# Side-chain replacements in a minibinder against a MerR-type HTH protein

The starting design was a helical minibinder of 93 residues, modelled against an HTH merR-type domain-containing protein from the Terrabacteria group.

Target sequence, possibly a single domain of the protein: MLKIRDFARLAEVSMTTLRYYDEIGLLKPIQVDPETGYRFYSMDQLPSLHRILAFKELGLGLTQIVEILNDGIAPEAVHEMLRLRQAQLQQQIQAEQE

Starting binder: SEEDRYYHRRFERLDRVGLRLARLVGREERDEAEAYFDRIERIVERFKRDYLEARYRDRERVERKLRRAVRELISLLIEILLLVLESEEEEER

In silico complex, binder last:
Amino acid sequence: MLKIRDFARLAEVSMTTLRYYDEIGLLKPIQVDPETGYRFYSMDQLPSLHRILAFKELGLGLTQIVEILNDGIAPEAVHEMLRLRQAQLQQQIQAEQE
Amino acid sequence: SEEDRYYHRRFERLDRVGLRLARLVGREERDEAEAYFDRIERIVERFKRDYLEARYRDRERVERKLRRAVRELISLLIEILLLVLESEEEEER
């Protein structure tokens, strides 16, 4: 188990980001010490965090990301969301060439 | 300018997303993903050149080039992410 500071450093994200993701349900610590309130994370959570960061940087909204991870939408719907985003980007590229 | 720095920082974050996705690509998807990463490398090199050389040029034209590069990078990263997700879905069956 890693304290939030060590996990943030390993994952190359800020502790503020990890606290925010906990608050909105995107990525929960695996344990919170009942005496100290310290958040603990596992290295096994790195793939999940990297996926969240990928969705965010690729232009999905936080509401969409929460739905993907927490509401159990079908994998096909996730693929369609990503393909739609890609189509929007291609249209934006074409529109600016004029 | 501030717009150029905005696109530069975003480009750096996207490049980091690419590195992380490379670690998640399944063995069977490696060759296809590598083709996308080769295209990404060319975009990264072009972005760096445009960012450095164009700082003394027409500001609006520079911003359009940088914005286009960011959009192209995002599109390629989506292809790689789809490969990662498809590999993970096949493993769950």
């Amino acid at each position: 188990m890693l304290k939030i500071r060590d996990f943030a450093r390993l994952a190359e994200v800020s502790m503020t980001t990890l606290r925010y993701y906990d608050e909105i349900g995107l990525l929960k610590p695996i344990q919170v010490d009942p005496e100290t309130g310290y958040r603990f994370y596992s290295m096994d959570q790195l793939p999940s965090l990297h996926r969240i960061l990928a969705f965010k940087e690729l232009g999905l909204g936080l509401t969409q990301i929460v739905e993907i991870l927490n509401d159990g939408i079908a994998p096909e719907a996730v693929h369609e969301m990503l393909r739609l985003r890609q189509a929007q980007l291609q249209q934006q590229i074409q529109a600016e060439q004029e | 300018s501030e717009e150029d720095r905005y696109y530069h920082r975003r480009f750096e974050r996207l490049d980091r997303v690419g590195l992380r996705l490379a670690r998640l690509v399944g063995r069977e998807e490696r060759d296809e993903a590598e083709a996308y990463f080769d295209r990404i490398e060319r975009i990264v090199e072009r972005f760096k050149r445009d960012y450095l050389e164009a700082r003394y040029r027409d500001r609006e034209r520079v911003e359009r080039k940088l914005r286009r590069a960011v959009r192209e990078l995002i599109s390629l990263l989506i292809e790689i992410l789809l490969l990662v997700l498809e590999s993970e879905e096949e493993e769950e069956r």

The binder met the target with two helices. Helix 1 lay across target H50, A54 and E57. Helix 3 set nonpolar side chains against target F55, L58 and L82, and followed the target helix running from P75 to E96. All structures and binding effects described here are computed estimates, and experiments would be needed to confirm them.

Each variant was made from and compared with the baseline, the best design up to that point.

## R68K

Binder R68, in helix 3, rested against target I93. Its replacement by lysine was predicted to be neutral, and the baseline stood. K68 kept the contact, probably because both side chains offer isoleucine a run of methylene groups.

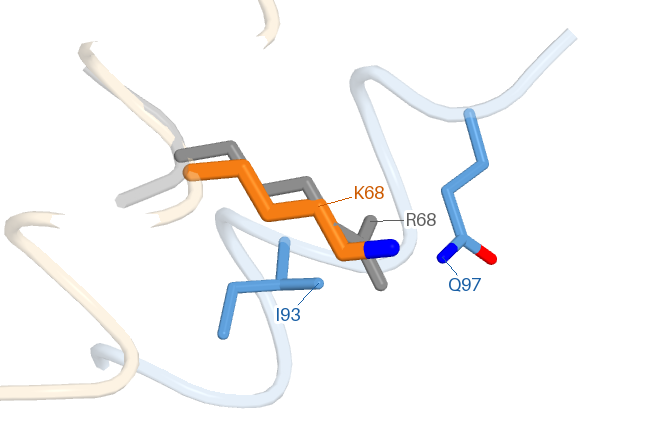
R68K beside target I93 and Q97, with the old side chain gray, the new one orange and target residues blue. Each close-up shows one of several predicted models, with close polar atoms joined by dashes; the discussion ignores those that don't recur across predictions.

## L85D

Binder L85, late in helix 3, grazed target R51, V78, H79 and L82. With aspartate there, the design was far less likely to bind, by the model, and was dropped. No reliable binding arrangement emerged. A plausible cause is the cost of stripping water from a carboxylate in partly nonpolar surroundings.

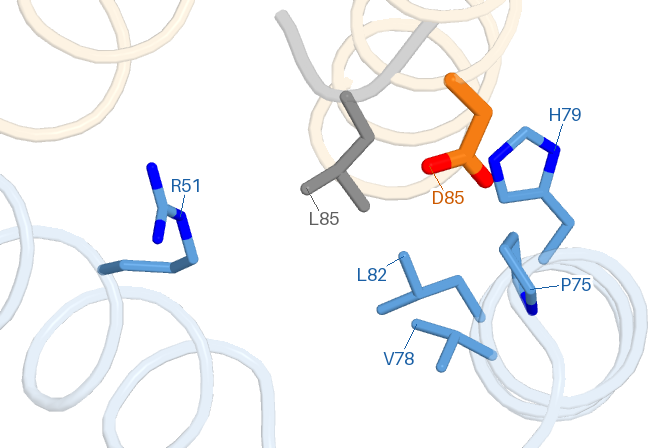
L85D laid onto the earlier design's pose, near target R51, V78, H79 and L82.

## R68L

Leucine replaced binder R68, removing the charge from the side chain next to target I93. Predicted affinity was essentially unchanged, so arginine stayed. L68 also lay against that isoleucine, suggesting that the contact needed hydrocarbon surface more than charge.

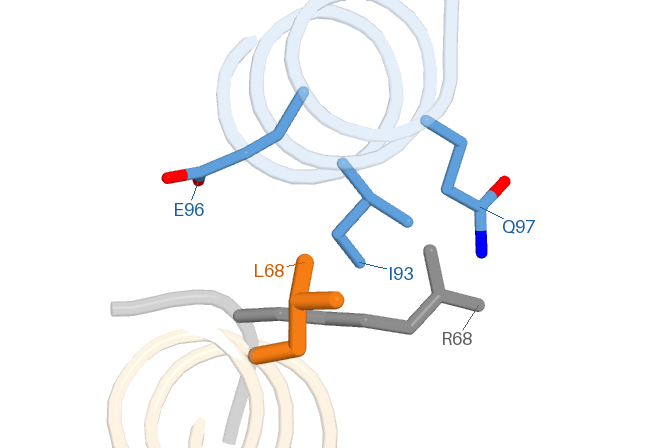
R68L with target I93, E96 and Q97.

## L24M+E88D

Binder L24, in helix 1, had no persistent target contact, while E88, in helix 3, formed a salt bridge with target R51. The double variant ranked about level with the baseline and was not adopted. M24 and D88 each only brushed target R51. Either the bridge contributed little or methionine offset its loss.

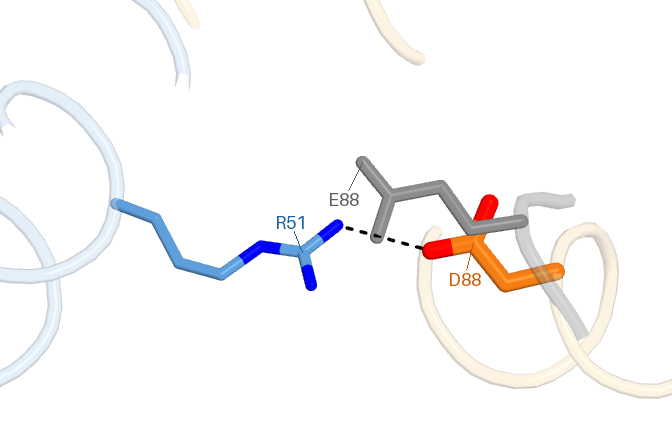
E88D beside target R51.

## L82M+E89L

In helix 3, binder L82 sat against target H79, L82 and R83, and binder E89 touched target P75 and hydrogen-bonded to H79. Predicted affinity decreased with the two replacements, and neither was kept. M82 retained the same neighbours, whereas binder L89 met target P75 without the bond to H79. Binder R71 also lost its bond to the backbone of target Q92. The missing polar contacts or methionine's flexibility could have been responsible.

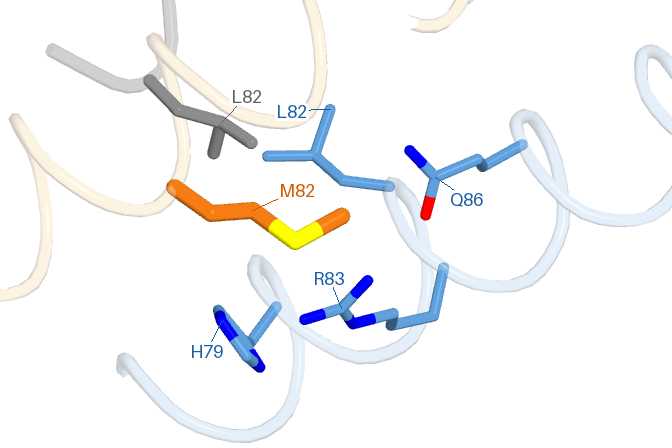
L82M among target H79, L82, R83 and Q86.

## V17A+R67Q

Binder V17, in helix 1, contacted target A54 and E57, and R67, in helix 3, formed a salt bridge with target E96. The variant was predicted to bind more weakly and was set aside. A17 no longer reached target A54, and Q67 only skimmed E96. New contacts elsewhere, including binder L21 with target A54, apparently did not make up for the smaller side chain, the lost charge or both.

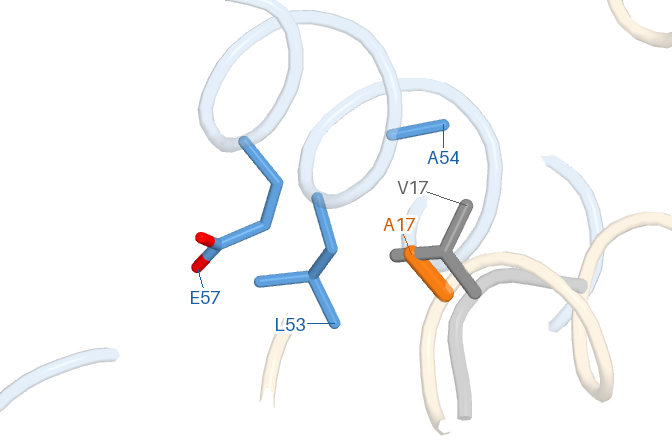
V17A with target L53, A54 and E57.

## R13H

Binder R13, in helix 1, lay along target E57 and formed a salt bridge with it. Histidine here was predicted to be strongly deleterious, leaving the baseline unchanged. H13 still touched the glutamate and hydrogen-bonded to it, but the bridge was gone. Being shorter and mostly uncharged at neutral pH, histidine was probably a poor substitute opposite a carboxylate.

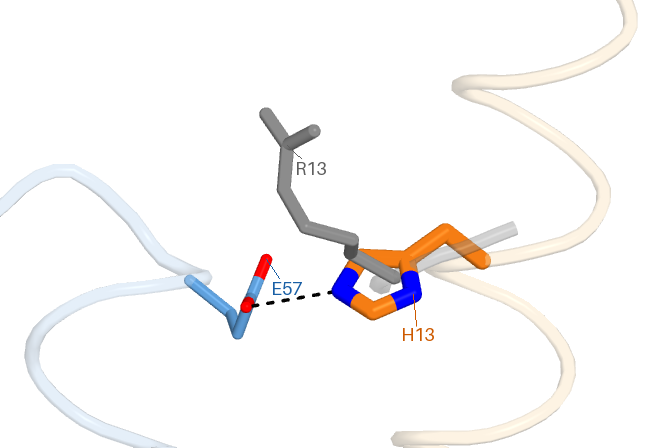
R13H facing target E57.

## S75V

Binder S75, midway along helix 3, hydrogen-bonded to target Q86 through both backbone and side chain. With valine in its place, predicted affinity increased, and this variant became the baseline.

V75 kept the backbone bond and nestled against target Q86, L89 and Q90. Elsewhere, binder R20 gained a hydrogen bond to target H50, while binder R71 lost its bond to the backbone of target Q92. Valine's methyl groups, covering leucine and the aliphatic parts of the glutamines, were probably worth more than serine's hydroxyl bond, for which water competes.

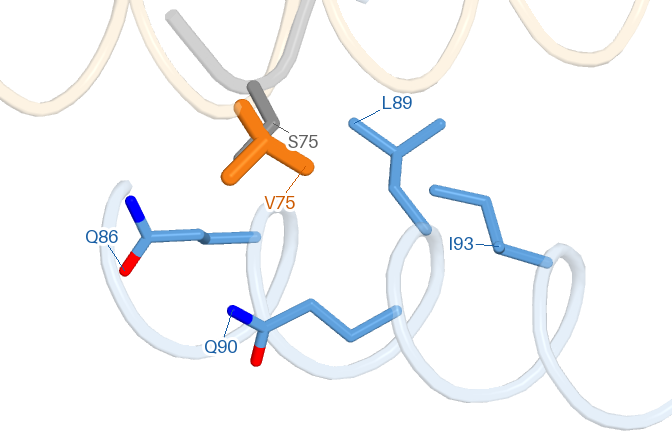
S75V with target Q86, L89, Q90 and I93.

## R64D

In the new baseline, binder R64 of helix 3 leaned on target E96. The aspartate variant ranked lower and was discarded. D64 made only marginal contact with the glutamate. The replacement shortened the side chain and reversed its charge, so reduced packing and repulsion are both reasonable explanations.

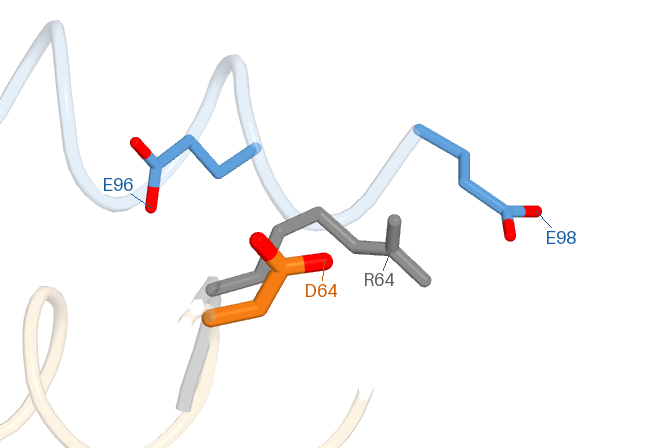
R64D near target E96 and E98.

## L82F

Phenylalanine replaced binder L82, which contacted target H79, L82 and R83. By the model, this design was less likely to bind, and leucine was retained. The ring met the same residues, but binder E89 lost its contact with target P75 and its bond to H79. The extra bulk may have eased the end of helix 3 away from the target.

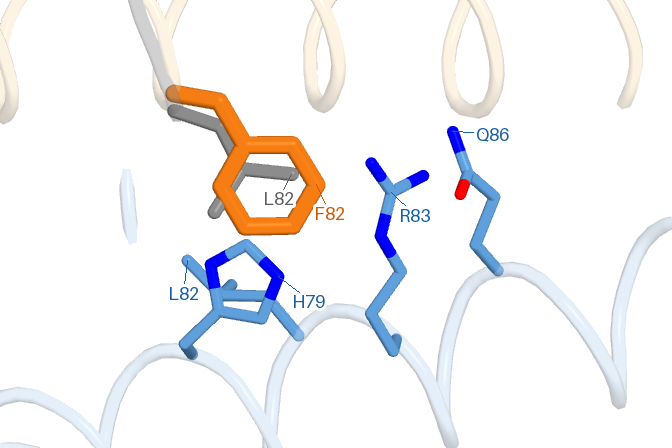
L82F beside target H79, L82, R83 and Q86.

## V75H+E89D

Binder V75 fitted against target Q86, L89 and Q90, while binder E89 touched target P75 and bonded to H79. Predicted affinity decreased sharply when both were replaced, so the baseline stood. H75 held on to target Q86 alone, and D89 kept P75 but lost the hydrogen bond. Histidine may have fitted the valine site poorly, and aspartate may have been too short, but their effects could not be separated.

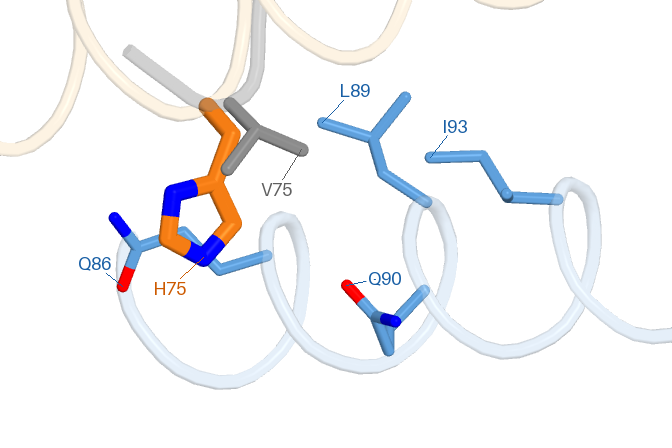
V75H with target Q86, L89, Q90 and I93.

## E79R+L85I

Binder E79, in helix 3, formed a salt bridge with target R83 and a hydrogen bond with Q86. Binder L85 lightly contacted target R51, V78, H79 and L82. This variant ranked far lower and was rejected. R79 lost both polar interactions, I85 made only glancing contacts, and binder I74 left target L58. A positive charge near target R83 could have been costly, as could the different shape of the β-branched isoleucine.

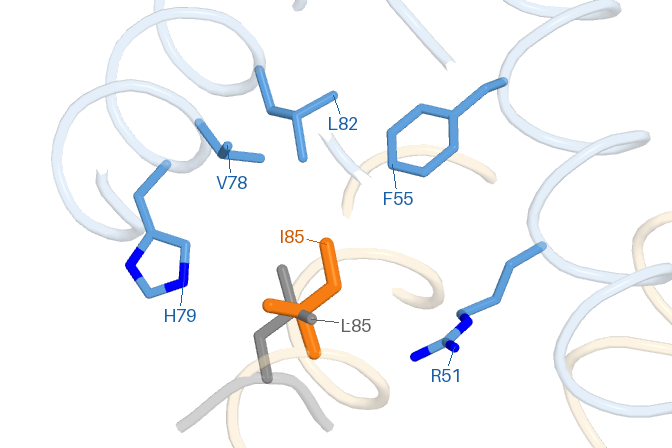
L85I among target R51, F55, V78, H79 and L82.

## R71K+V75L

In helix 3, binder R71 lay across target L89, Q92 and I93, bonding to Q92 and pairing with E96. Binder V75 met target Q86, L89 and Q90. Together, the replacements were predicted to be highly deleterious and were not kept.

K71 preserved arginine's interactions, and L75 had valine's neighbours but lost the backbone bond to target Q86. The salt bridge between binder R67 and target E96 also disappeared. The longer leucine may have displaced the helix, although a cost from lysine could not be excluded.

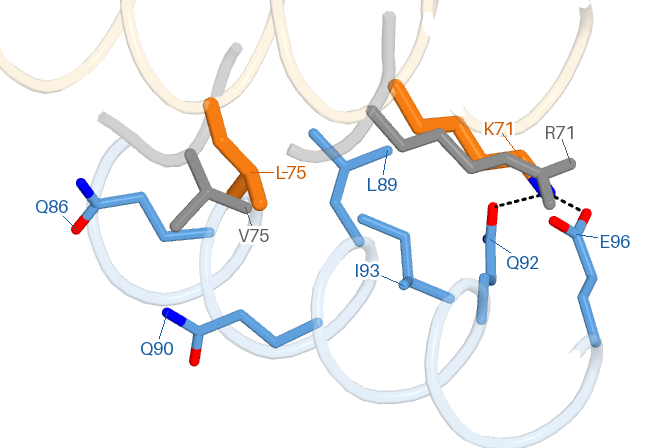
R71K+V75L along target Q86, L89, Q90, Q92, I93 and E96.

## E79D

Binder E79, the partner of target R83 and Q86, was shortened by one methylene group. The change was predicted to be neutral, and the baseline remained as it was. D79 bonded to target Q86 without bridging to R83, and binder R20 lost its bond to target H50. The salt bridge therefore seemed dispensable when the negative charge and the glutamine contact remained.

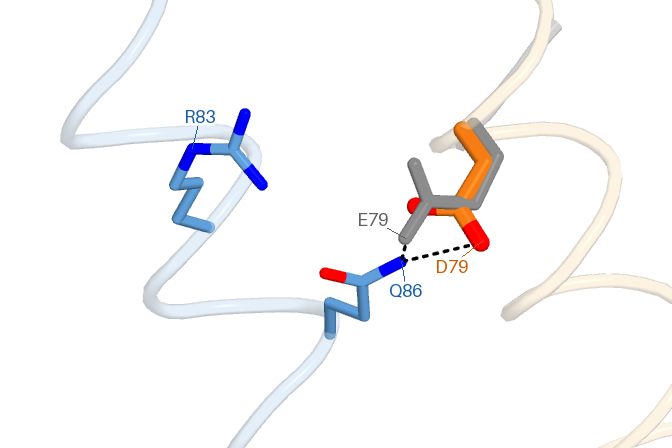
E79D with target R83 and Q86.

## R16P+V17A

In helix 1, binder R16 formed a salt bridge with E12 in a target loop, and binder V17 touched target A54 and E57. The variant was predicted to bind more weakly and was dropped. P16 had no lasting contact, A17 scarcely reached target E57, and binder L14 lost touch with that glutamate. Proline lacks the amide hydrogen needed within a helix and may have distorted it, though alanine's reduced packing could also have contributed.

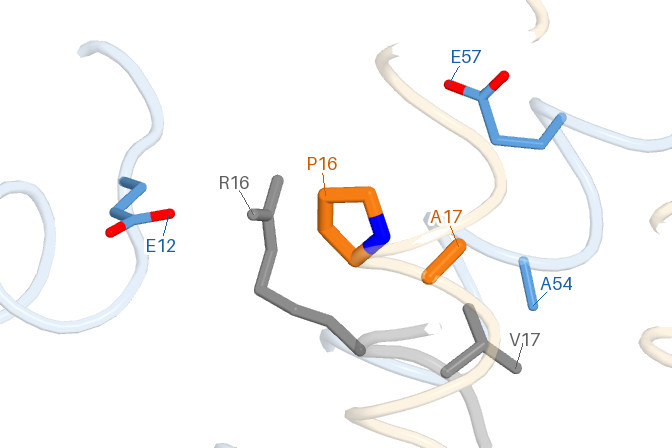
R16P+V17A near target E12, A54 and E57.

## R13K+L14I

Binder R13 and L14 both rested on target E57, with arginine supplying a salt bridge. Replacing them with lysine and isoleucine made the design much less likely to bind, by the model, and the baseline was kept. Neither new residue held a steady contact, and binder R10 lost its bond to the backbone of target E57. As with R13H, loss of the guanidinium group may have mattered, but isoleucine could also have altered the seating of helix 1.

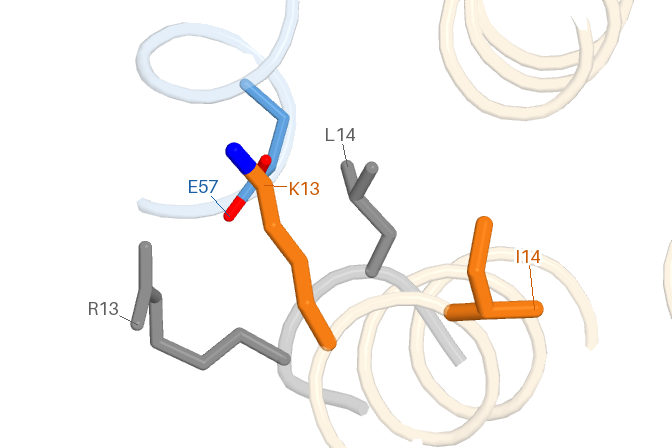
R13K+L14I at target E57, with the old binder laid onto the new pose.

## I78T+E79D

Binder I78, in the middle of helix 3, contacted target L58, L82, R85 and Q86, while binder E79 engaged target R83 and Q86. The double variant was predicted to bind more tightly and became the baseline.

T78 touched only target L82 and Q86, and D79 kept the bond to Q86. The gains appeared in helix 1, where binder R20 bonded to the backbone of target A11 and E12 and lay against L53. Since E79D alone had been neutral, the improvement probably depended on threonine, alone or together with aspartate. The smaller side chain may have let helix 1 settle differently, but the local contacts did not explain the result.

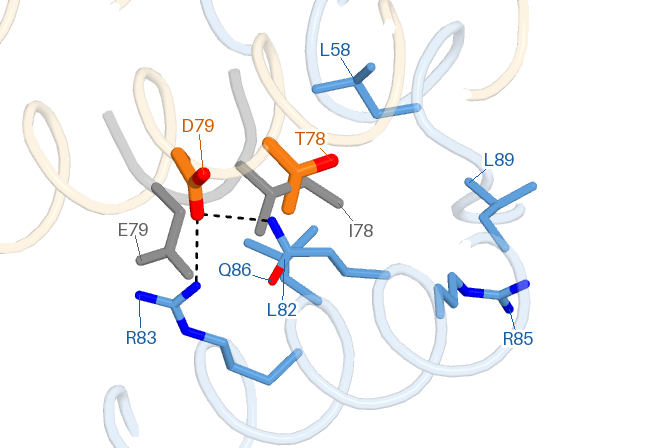
I78T+E79D with target L58, L82, R83, R85 and Q86.

## L85Y

In this baseline, binder L85 sat against target F55. Tyrosine caused a large decrease in predicted affinity and was not adopted. Y85 contacted target P75 and V78 instead. In helix 1, binder R20 lost its bond to target H50, and binder L24 parted from target H50 and R51. The ring was probably too large for leucine's space and shifted the binder.

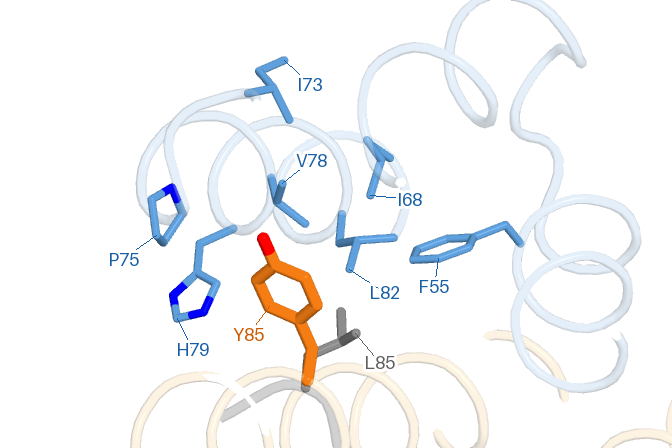
L85Y among target F55, P75, V78, H79 and L82.

## S75V+I78T+E79D

The best design overall carried S75V+I78T+E79D and ranked higher than the starting design, with a confidently predicted interface.

Final binder: SEEDRYYHRRFERLDRVGLRLARLVGREERDEAEAYFDRIERIVERFKRDYLEARYRDRERVERKLRRAVRELIVLLTDILLLVLESEEEEER

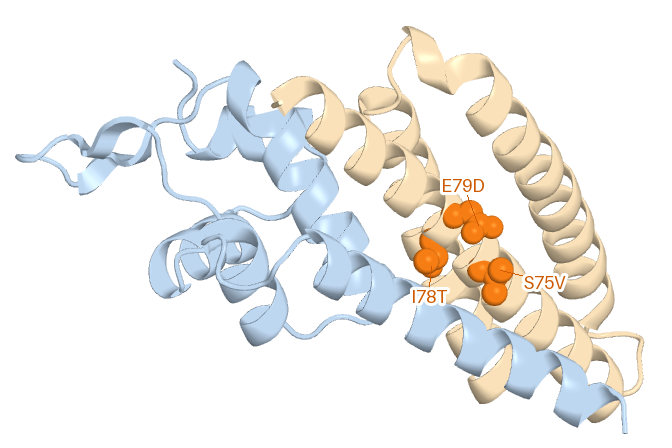
The final complex, with the target pale blue, the binder pale orange and the side chains of S75V+I78T+E79D as orange spheres.

## What the predictions favored

On binder helix 1, the predictions favored arginine at position 13, paired with target E57 and flanked by the nonpolar L14 and V17, although those two were changed only alongside other residues. In the best design, binder R20 extended this surface to target H50 and the backbone of A11 and E12.

On helix 3, they favored compact side chains facing target Q86: valine at 75, threonine at 78 and an acid at 79, with threonine examined only beside aspartate. Leucines at binder 81, 82 and 85 covered the patch around target F55, L58 and L82. Toward the ends of the helix, the preferred designs kept arginines near target E96 and a glutamate at 89 that reached target H79. Binder position 68 tolerated lysine or leucine.

Single replacements argued against histidine at binder 13, aspartate at 64, phenylalanine at 82, and aspartate or tyrosine at 85. Paired replacements cautioned, less directly, against proline at 16, alanine at 17, side chains larger than valine at 75 and a positive charge at 79. Overall, the model preferred modestly sized side chains in the middle of the interface, with complementary charges around them.